Student: What is the target, and which binder do we start from?

Tutor: The target is a MarR-family DNA-binding transcriptional regulator from Actinomycetes, and the starting binder is a nanobody. Both are numbered sequentially along the chain shown.

Target sequence: MNTLEPTAAERAEPRWLTPKERQLWLALVEFTNGLPRAIDRQLSQDSDVSGVEYSVLAAVSEASPEGVRSSDLAAQLQWERSRVSHLLRRMEARGFIGRCAASADGRGQEISLTEDGWATIRGAAPGHVEMVRETIFDPISVDQQDQLLSAIGSIREAFNERGLW
Starting nanobody sequence: QVQLQESGGGLVQAGGSLRLSCAASAADFRYFFMGWYRQAPGKERAAAAAAYDSDYTWAADSVKGRFTISRDNAKNTVYLQMNSLKPEDTAVYYCAAARNPLSPIKYWGQGTQVTVSS

Structure prediction before any mutation:
């Protein structure tokens, strides 16, 4: 069916969610609020890093040896630049990261891992992967995984079309 | 920085076997997530097999029992043994890598063609 979205003058009231859609929406909200906390708990207990520190270590390691700019990290984490800057300063003080001014263009600073940063991510990764397997993927079937991946893809595209993502 | 080079593709009759190899130019290869992806004509690229380390491997249901991934960290090489090949296995096979097990795939080989004739 080819329909145009109605104008504001044509809308009478919202298209309310069905009971099942409401249940799914509430579950999604709970999951997105709880997942970072669960990740923090596992990483703190096993490896003495926070979830966001782990995310930075992973992102910077993937960009080795070139490094990554703080602005690219902010976009990847979907954080404001000031929040990323505070995190990076703390991680630098912990000895996990360093800054490199010798980019090909000579512009700005690139974030790279120190020897301790590499040891930290390599030590943390196996337990983190095992937690992800046990809590997310072991409980669901291959068919559920395929359906979830497809649904997430469709939802992301809708956000992108609305300019919200 | 990381380069992946596949070899071992070619033409094979249904029921036959091939062994693909992927040589990696990388320090710290043993920490990489390694995988084989394939792209059949008109289809999206999909994972066929993966190795997180020597002790844990995975294969897609469509190839389970027929394809076996293995890795030799001393030679910086990952292999895909493909047995009992079927015409539907015809695809370009890509070696893939990420530095961390949960990171997006960043490194891809150029691909090697596997053609299975009926």
């Amino acid at each position: 069916m080819n329909t145009l979205e109605p104008t504001a003058a044509e809308r009478a009231e919202p298209r309310w969610l069905t009971p099942k859609e409401r249940q799914l929406w509430l579950a999604l909200v709970e999951f997105t609020n709880g997942l970072p906390r669960a990740i923090d708990r596992q990483l703190s207990q096993d490896s003495d890093v926070s979830g966001v520190e782990y995310s930075v270590l992973a992102a910077v390691s993937e960009a080795s040896p070139e490094g990554v700019r703080s602005s690219d990290l902010a976009a990847q984490l979907q954080w404001e630049r000031s929040r990323v800057s505070h995190l990076l300063r703390r991680m630098e003080a912990r000895g996990f990261i360093g800054r490199c001014a010798a980019s090909a263009d000579g512009r700005g600073q690139e974030i790279s891992l120190t020897e301790d940063g590499w040891a930290t991510i390599r030590g943390a990764a196996p337990g983190h992967v095992e937690m992800v397997r046990e809590t997310i993927f072991d409980p669901i079937s291959v068919d559920q995984q395929d359906q979830l991946l497809s649904a997430i893809g469709s939802i992301r595209e809708a956000f992108n079309e609305r300019g919200l993502w | 920085q990381v380069q992946l080079q596949e070899s071992g593709g070619g033409l094979v009759q249904a029921g036959g076997s091939l062994r693909l190899s992927c040589a990696a130019s990388a320090a710290d290869f043993r920490y990489f997530f390694m995988g084989w992806y394939r792209q059949a004509p008109g289809k999206e690229r999909a994972a066929a097999a993966a190795a997180y380390d020597s002790d844990y491997t995975w294969a897609a249901d469509s190839v389970k029992g027929r394809f076996t991934i293995s890795r030799d960290n001393a030679k910086n090489t990952v292999y895909l043994q493909m047995n009992s090949l079927k015409p539907e296995d015809t695809a370009v096979y890509y070696c893939a890598a990420a530095r961390n097990p949960l990171s997006p795939i960043k490194y891809w080989g150029q691909g090697t063609q596997v053609t299975v004739s009926s």

Every structure and every effect on binding discussed here is computed, taken from how a structure prediction model rates the interface, and none has been measured.

Student: Round 1 changes lysine 106 to asparagine, in CDR3. How does it compare with the start?

Tutor: It is a poorer predicted binder, so the starting design remains the incumbent. In the incumbent, the side chain of Lys106 hydrogen-bonds to the backbone of the target's Glu62, a helix residue. The model cannot place Asn106 reliably, so no replacement contact can be read. A likely reason is that asparagine is shorter and has no positive charge to offer beside an acidic residue.

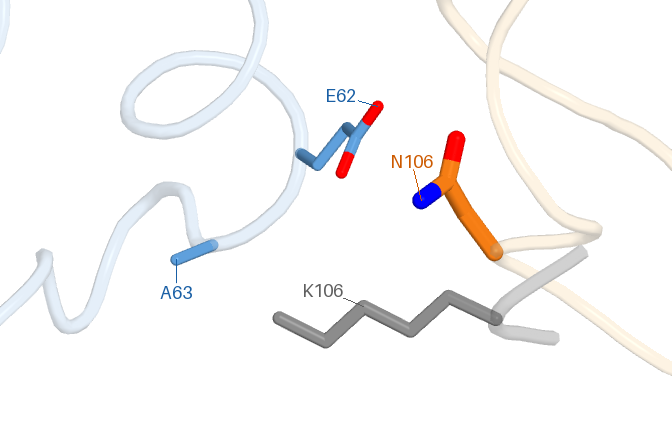
Lysine 106 to asparagine, with the old side chain in gray, the new one in orange and the target's Glu62 and Ala63 in blue. These views use one predicted model apiece and draw its polar contacts as dashes; only those that persist from model to model count as bonds in the text.

Student: Round 2 brings two CDR3 mutations together: leucine 102 to glutamine and serine 103 to aspartate. What happens?

Tutor: The pair is predicted to bind worse, and the incumbent stays. Leu102 packs against the target's Val129, while Ser103 hydrogen-bonds with Glu62 and rests against it. Neither new side chain is positioned with confidence. Aspartate would bring a negative charge up to the negative Glu62, which probably hurts, but the two mutations were never separated, so the blame cannot be divided.

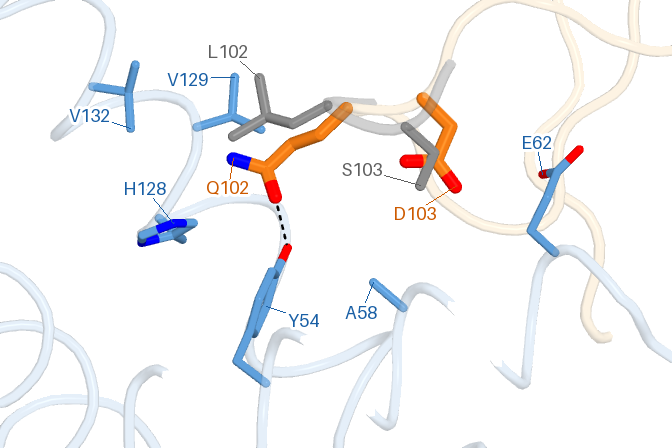
Leucine 102 to glutamine and serine 103 to aspartate, near the target's Tyr54, Glu62 and Val129.

Student: Round 3 mutates two loops at once: tyrosine 52 to leucine in CDR2 and asparagine 100 to serine in CDR3. Does that move the prediction?

Tutor: Hardly: it comes out level with the incumbent, which is kept. Tyr52 has no lasting contact with the target, whereas Leu52 packs on Arg122 and Pro126 and its backbone hydrogen-bonds with Arg122. Asn100 goes the other way. It had hydrogen bonds with Ser61, Ala58 and Glu62, and Ser100 keeps none of them. Around them, the binder's Arg30 gains a salt bridge with Glu115, Tyr31 trades its packing on Arg122 for a hydrogen bond with Glu115, and Arg99 reaches the backbone of Ser64, while Ser103 no longer packs on Glu62. The gains and losses seem to cancel.

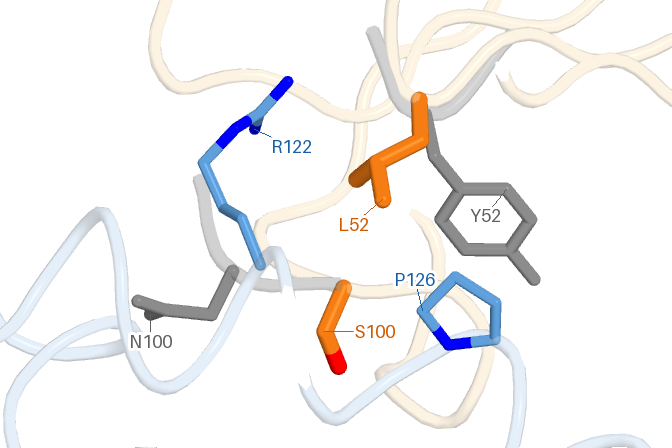
Tyrosine 52 to leucine and asparagine 100 to serine, with the old binder laid onto the new pose and the target's Arg122 and Pro126 drawn.

Student: Round 4 pairs tyrosine 31 to aspartate, in CDR1, with proline 104 to asparagine, in CDR3. Arg122 is positive, so how does an acid do there?

Tutor: The double mutant underperforms in silico, and the incumbent holds. Tyr31 lies against the target's Arg122, and Pro104 makes only slight contact with Glu62. Neither replacement gets a trustworthy position. An acid could in principle attract Arg122, but aspartate has no aromatic ring to lay on it, and that loss may matter more. Since the mutations came together, this remains a guess.

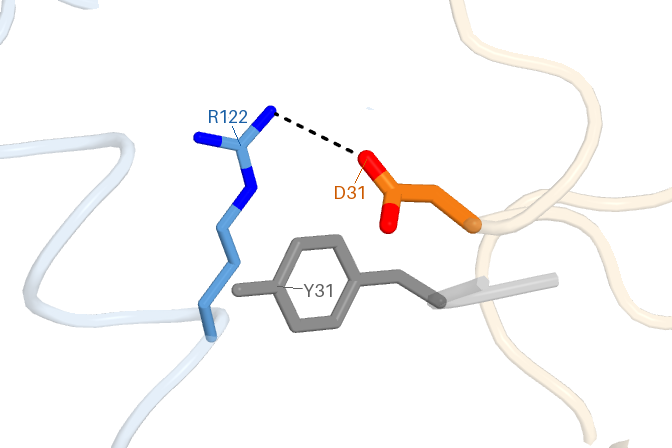
Tyrosine 31 to aspartate, beside the target's Arg122.

Student: Round 5 is tyrosine 107 to asparagine, near the end of CDR3. What does the prediction say?

Tutor: It is predicted to bind about as well as the incumbent, which therefore stays. Tyr107 only grazes the target's Ser64, and Asn107 has no lasting contact at all. Losing a large ring costs little here, presumably because the ring was doing little. The hydrogen bond from Lys106 to the backbone of Glu62 also disappears from the model, a hint that this bond alone does not decide the result.

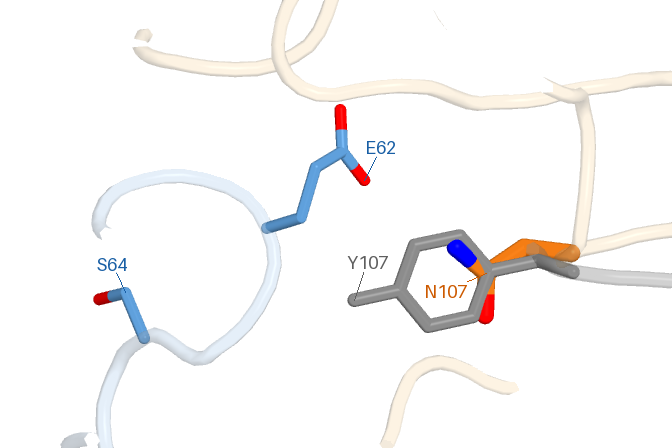
Tyrosine 107 to asparagine, near the target's Glu62 and Ser64.

Student: Round 6 combines tyrosine 56 to leucine, in CDR2, with serine 103 to histidine, in CDR3. Better or worse?

Tutor: Worse: the pair comes out behind in the prediction and is not carried forward. Tyr56 has just a passing contact with the target's Arg133. Ser103 is more engaged, with its hydrogen bond to Glu62 and close packing there. Neither Leu56 nor His103 is placed clearly. Histidine is much bulkier than serine, so it may not fit so close to the Glu62 helix, though the leucine could share the blame.

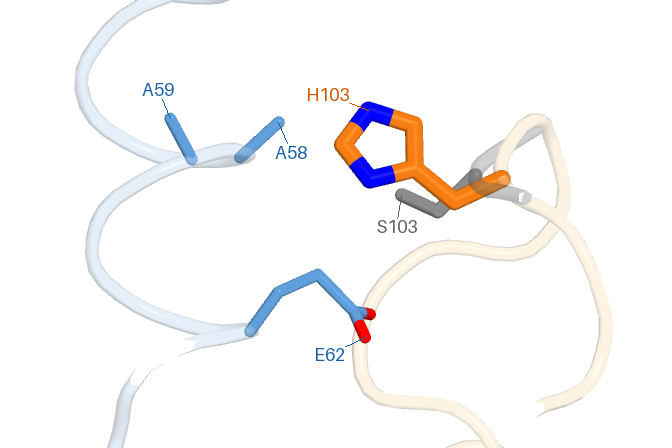
Serine 103 to histidine, near the target's Ala58, Ala59 and Glu62.

Student: Round 7 changes proline 101 to tyrosine, at the middle of CDR3. What does the larger side chain do?

Tutor: This mutation is predicted to impair binding, so the incumbent is unchanged. Pro101 packs on Ala125 and Val129, two small nonpolar residues on a target helix. The position of Tyr101 is too uncertain to read. Tyrosine is far larger than proline, and crowding against that surface is a reasonable suspicion.

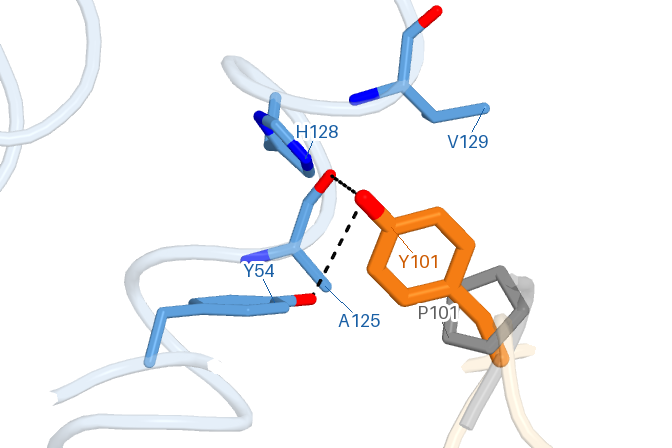
Proline 101 to tyrosine, near the target's Tyr54, Ala125 and Val129.

Student: Round 8 also touches proline 101, this time to leucine, together with leucine 102 to tyrosine. Does that pair fare any differently?

Tutor: No, it too is a poorer predicted binder than the incumbent. Pro101 and Leu102 both pack on Val129, with Pro101 also covering Ala125, and the model shows no dependable placement for either new side chain. Both replacements could still make nonpolar contact, so a lack of greasy surface is not an obvious cause. Shape may be, but this pair cannot say which position is responsible.

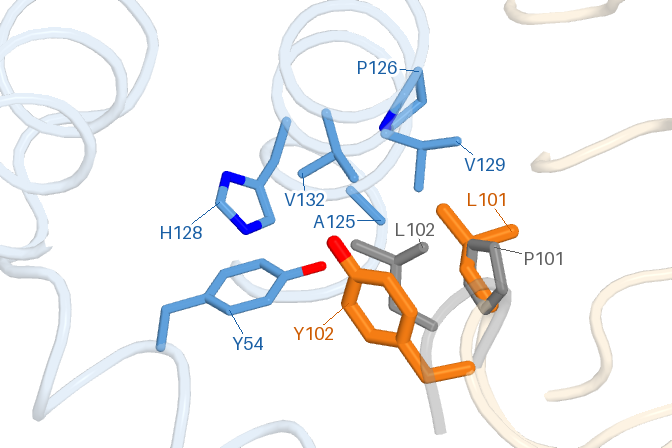
Proline 101 to leucine and leucine 102 to tyrosine, near the target's Ala125, Pro126 and Val129.

Student: Round 9 is arginine 99 to leucine, at the start of the CDR3 contacts. How does it rate?

Tutor: It underperforms the incumbent in silico. Arg99 packs on the target's Glu62 and Trp118, and its backbone hydrogen-bonds with Glu62. Leu99 has no reliable position. Leucine can offer nonpolar contact but no positive charge, and next to an acid such as Glu62 that charge is probably worth having.

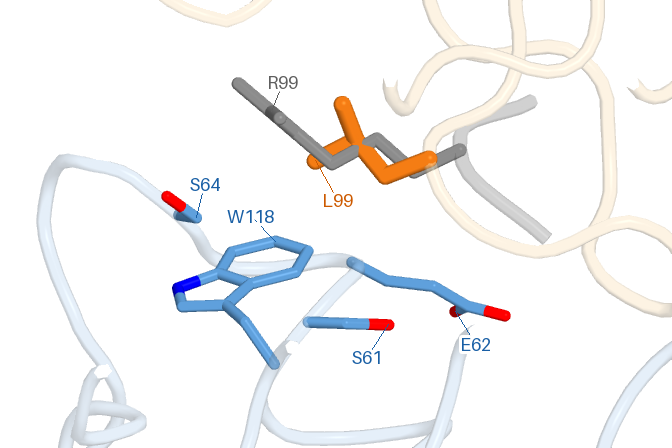
Arginine 99 to leucine, near the target's Ser61, Glu62, Ser64 and Trp118.

Student: Round 10 tests proline 101 to leucine by itself. What does it add to round 8?

Tutor: Alone, it is still predicted to bind worse than the incumbent. So leucine at 101 is enough to do harm, while the effect of tyrosine at 102 stays unknown. Once more the packing of Pro101 on Ala125 and Val129 gives way to a side chain the model cannot settle. Leucine is nonpolar too, so what counts may be proline's compact, rigid ring, which would also fit the tyrosine result.

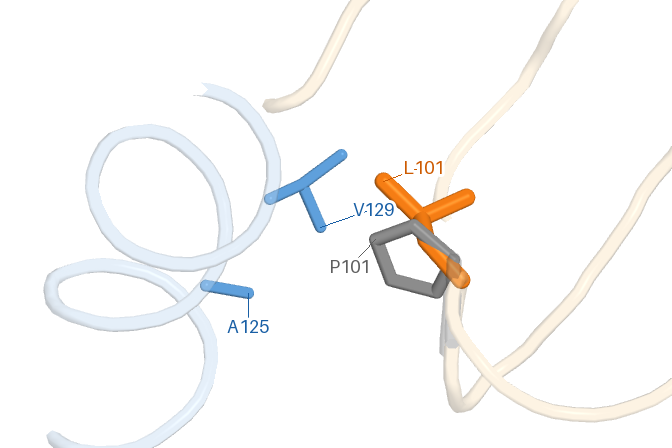
Proline 101 to leucine, near the target's Ala125 and Val129.

Student: Round 11 returns to CDR1 with tyrosine 31 to histidine. What does the model make of it?

Tutor: It outperforms the incumbent in silico and becomes the new incumbent. Tyr31 packed on Arg122, whereas His31 packs on Trp118 and hydrogen-bonds with Glu115. Histidine is a smaller ring that is also polar, which plausibly suits a spot between an aromatic and an acidic residue. Neighbors shift too: Arg30 forms a salt bridge with Glu115, Lys106 forms one with Glu62, and the side chain of Arg99 bonds to the backbone of Ser64. Only the packing of Ser103 on Glu62 is lost.

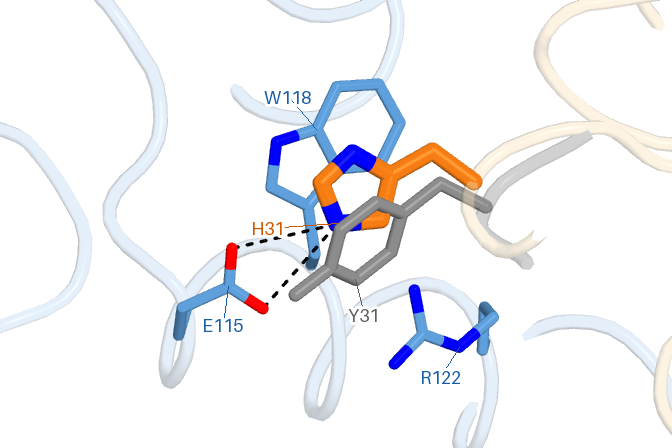
Tyrosine 31 to histidine, with the old binder laid onto the new pose and the target's Glu115, Trp118 and Arg122 drawn.

Student: With histidine 31 in place, round 12 changes lysine 106 to threonine. What follows?

Tutor: A large drop: it is predicted to bind far worse, and the histidine 31 design stays the incumbent. Lys106 now has a salt bridge with the target's Glu62, and Thr106 cannot be placed with any assurance. Threonine is short and uncharged, as asparagine was in round 1, so the same explanation probably holds: this position needs length and positive charge.

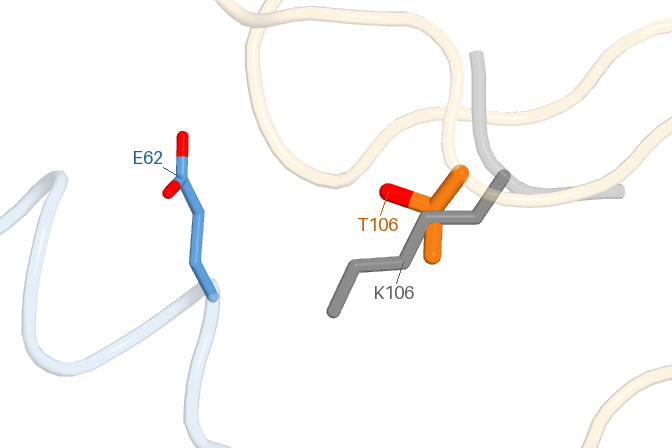
Lysine 106 to threonine, beside the target's Glu62.

Student: Round 13 puts two histidines into CDR3: asparagine 100 to histidine and leucine 102 to histidine. Where does that land?

Tutor: The double mutant is a better predicted binder and takes over as incumbent. His100 keeps what Asn100 had, a hydrogen bond with Ser61 and packing on Ile121. His102 keeps Leu102's packing on Val129 and adds a hydrogen bond with Tyr54. Tyr52 now packs on Arg122 and Ala125, but His31 loses its hydrogen bond with Glu115, Arg99 its packing on Ser64, and Pro101 its packing on Ala125. Histidine's mix of ring and polarity may suit position 102, yet the two changes were not tested apart.

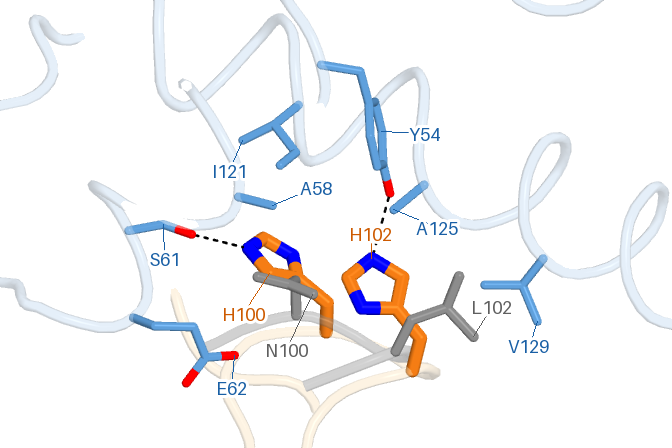
Asparagine 100 to histidine and leucine 102 to histidine, near the target's Tyr54, Ser61, Ile121 and Val129.

Student: Round 14 is phenylalanine 33 to asparagine, in CDR1. Does swapping a large nonpolar ring for a small polar group matter?

Tutor: It does, and favorably: the mutation is predicted to improve binding, so it joins the incumbent. The contacts do not explain why. Phe33 has only a faint contact with the target's Arg122, and Asn33 has the same.

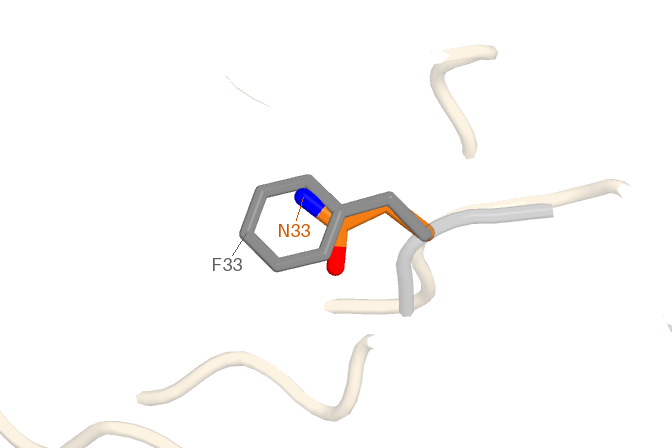
Phenylalanine 33 to asparagine, with no target residue close enough to be drawn.

Student: Round 15 makes two tyrosines: tryptophan 58 to tyrosine, in CDR2, and arginine 99 to tyrosine, in CDR3. How do they do?

Tutor: Together they come out behind the incumbent in the prediction. Residue 58 has no lasting contact before or after. Arg99 packs on Ser61, Glu62 and Trp118, and its side chain hydrogen-bonds to the backbone of Ser61 and Ser64. Tyr99 keeps the packing and extends it to Ser64, but those hydrogen bonds go. Ser103 gains packing on Glu62, and Lys106 a bond to the backbone of Ser64, without rescuing the prediction. Packing alone seems a weak substitute for arginine's charge and hydrogen bonds, although tryptophan 58 changed as well.

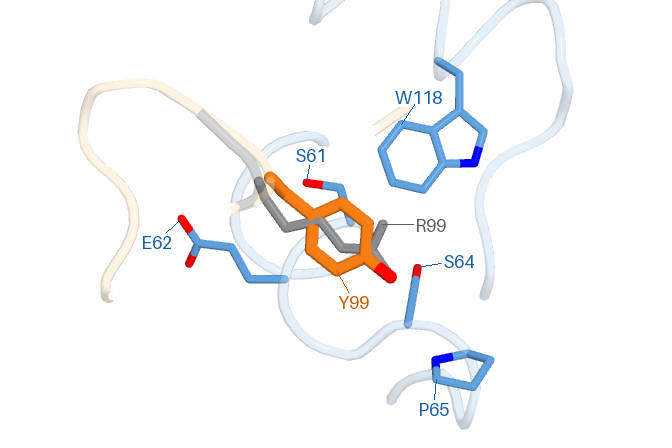
Arginine 99 to tyrosine, near the target's Ser61, Glu62, Ser64 and Trp118.

Student: Round 16 changes two CDR1 positions: histidine 31 to valine and asparagine 33 to tyrosine. What is the result?

Tutor: The pair is predicted to bind far worse, so the incumbent from round 14 stands. His31 packs on Trp118 and its backbone hydrogen-bonds with Arg122, while Asn33 touches Arg122 only lightly. Neither replacement has a clear position. Valine has neither a ring nor a polar group, which probably matters beside Trp118, but the share owed to tyrosine 33 is unknown.

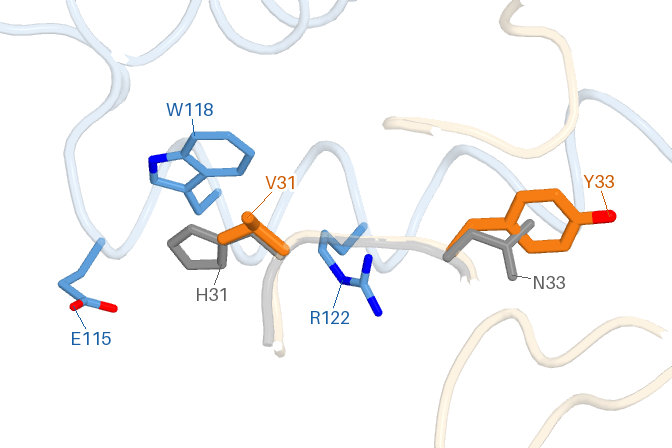
Histidine 31 to valine and asparagine 33 to tyrosine, near the target's Glu115, Trp118 and Arg122.

Student: Which design is best overall, then?

Tutor: The round 14 design, which carries histidine 31, asparagine 33, histidine 100 and histidine 102. It is predicted to bind far better than the start, though the model is only moderately confident in its interface.

Best design sequence: QVQLQESGGGLVQAGGSLRLSCAASAADFRHFNMGWYRQAPGKERAAAAAAYDSDYTWAADSVKGRFTISRDNAKNTVYLQMNSLKPEDTAVYYCAAARHPHSPIKYWGQGTQVTVSS

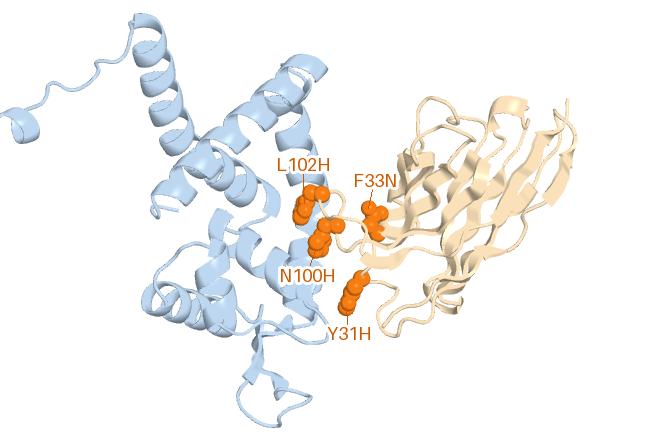
The whole final complex, with the target in pale blue, the binder in pale orange and the side chains that differ from the start as orange spheres.

Student: What does this target want from a binder?

Tutor: The predictions favor positive side chains facing the target's acids. Keep lysine at 106, by Glu62, where both shorter, uncharged replacements do worse. Keep arginine at 99, by Glu62 and Trp118: leucine alone does worse, as does tyrosine in a pair. Arg30 also pairs with Glu115 in the best model, but was never varied.

At 31, by Trp118 and Glu115, histidine is favored over tyrosine; aspartate and valine fare badly, each alongside a second mutation. At 101, keep compact proline against Val129, since both leucine and tyrosine do worse alone. At 103, small serine looks safest by Glu62, though aspartate and histidine were tried only in pairs. Histidines at 100 and 102 are favored as a pair, meeting Ser61, Ile121, Tyr54 and Val129. Asparagine is favored at 33, for reasons the contacts don't show, and position 107 seems tolerant.

So avoid adding acids near Glu62, bulk at 101, or short, neutral side chains at 106.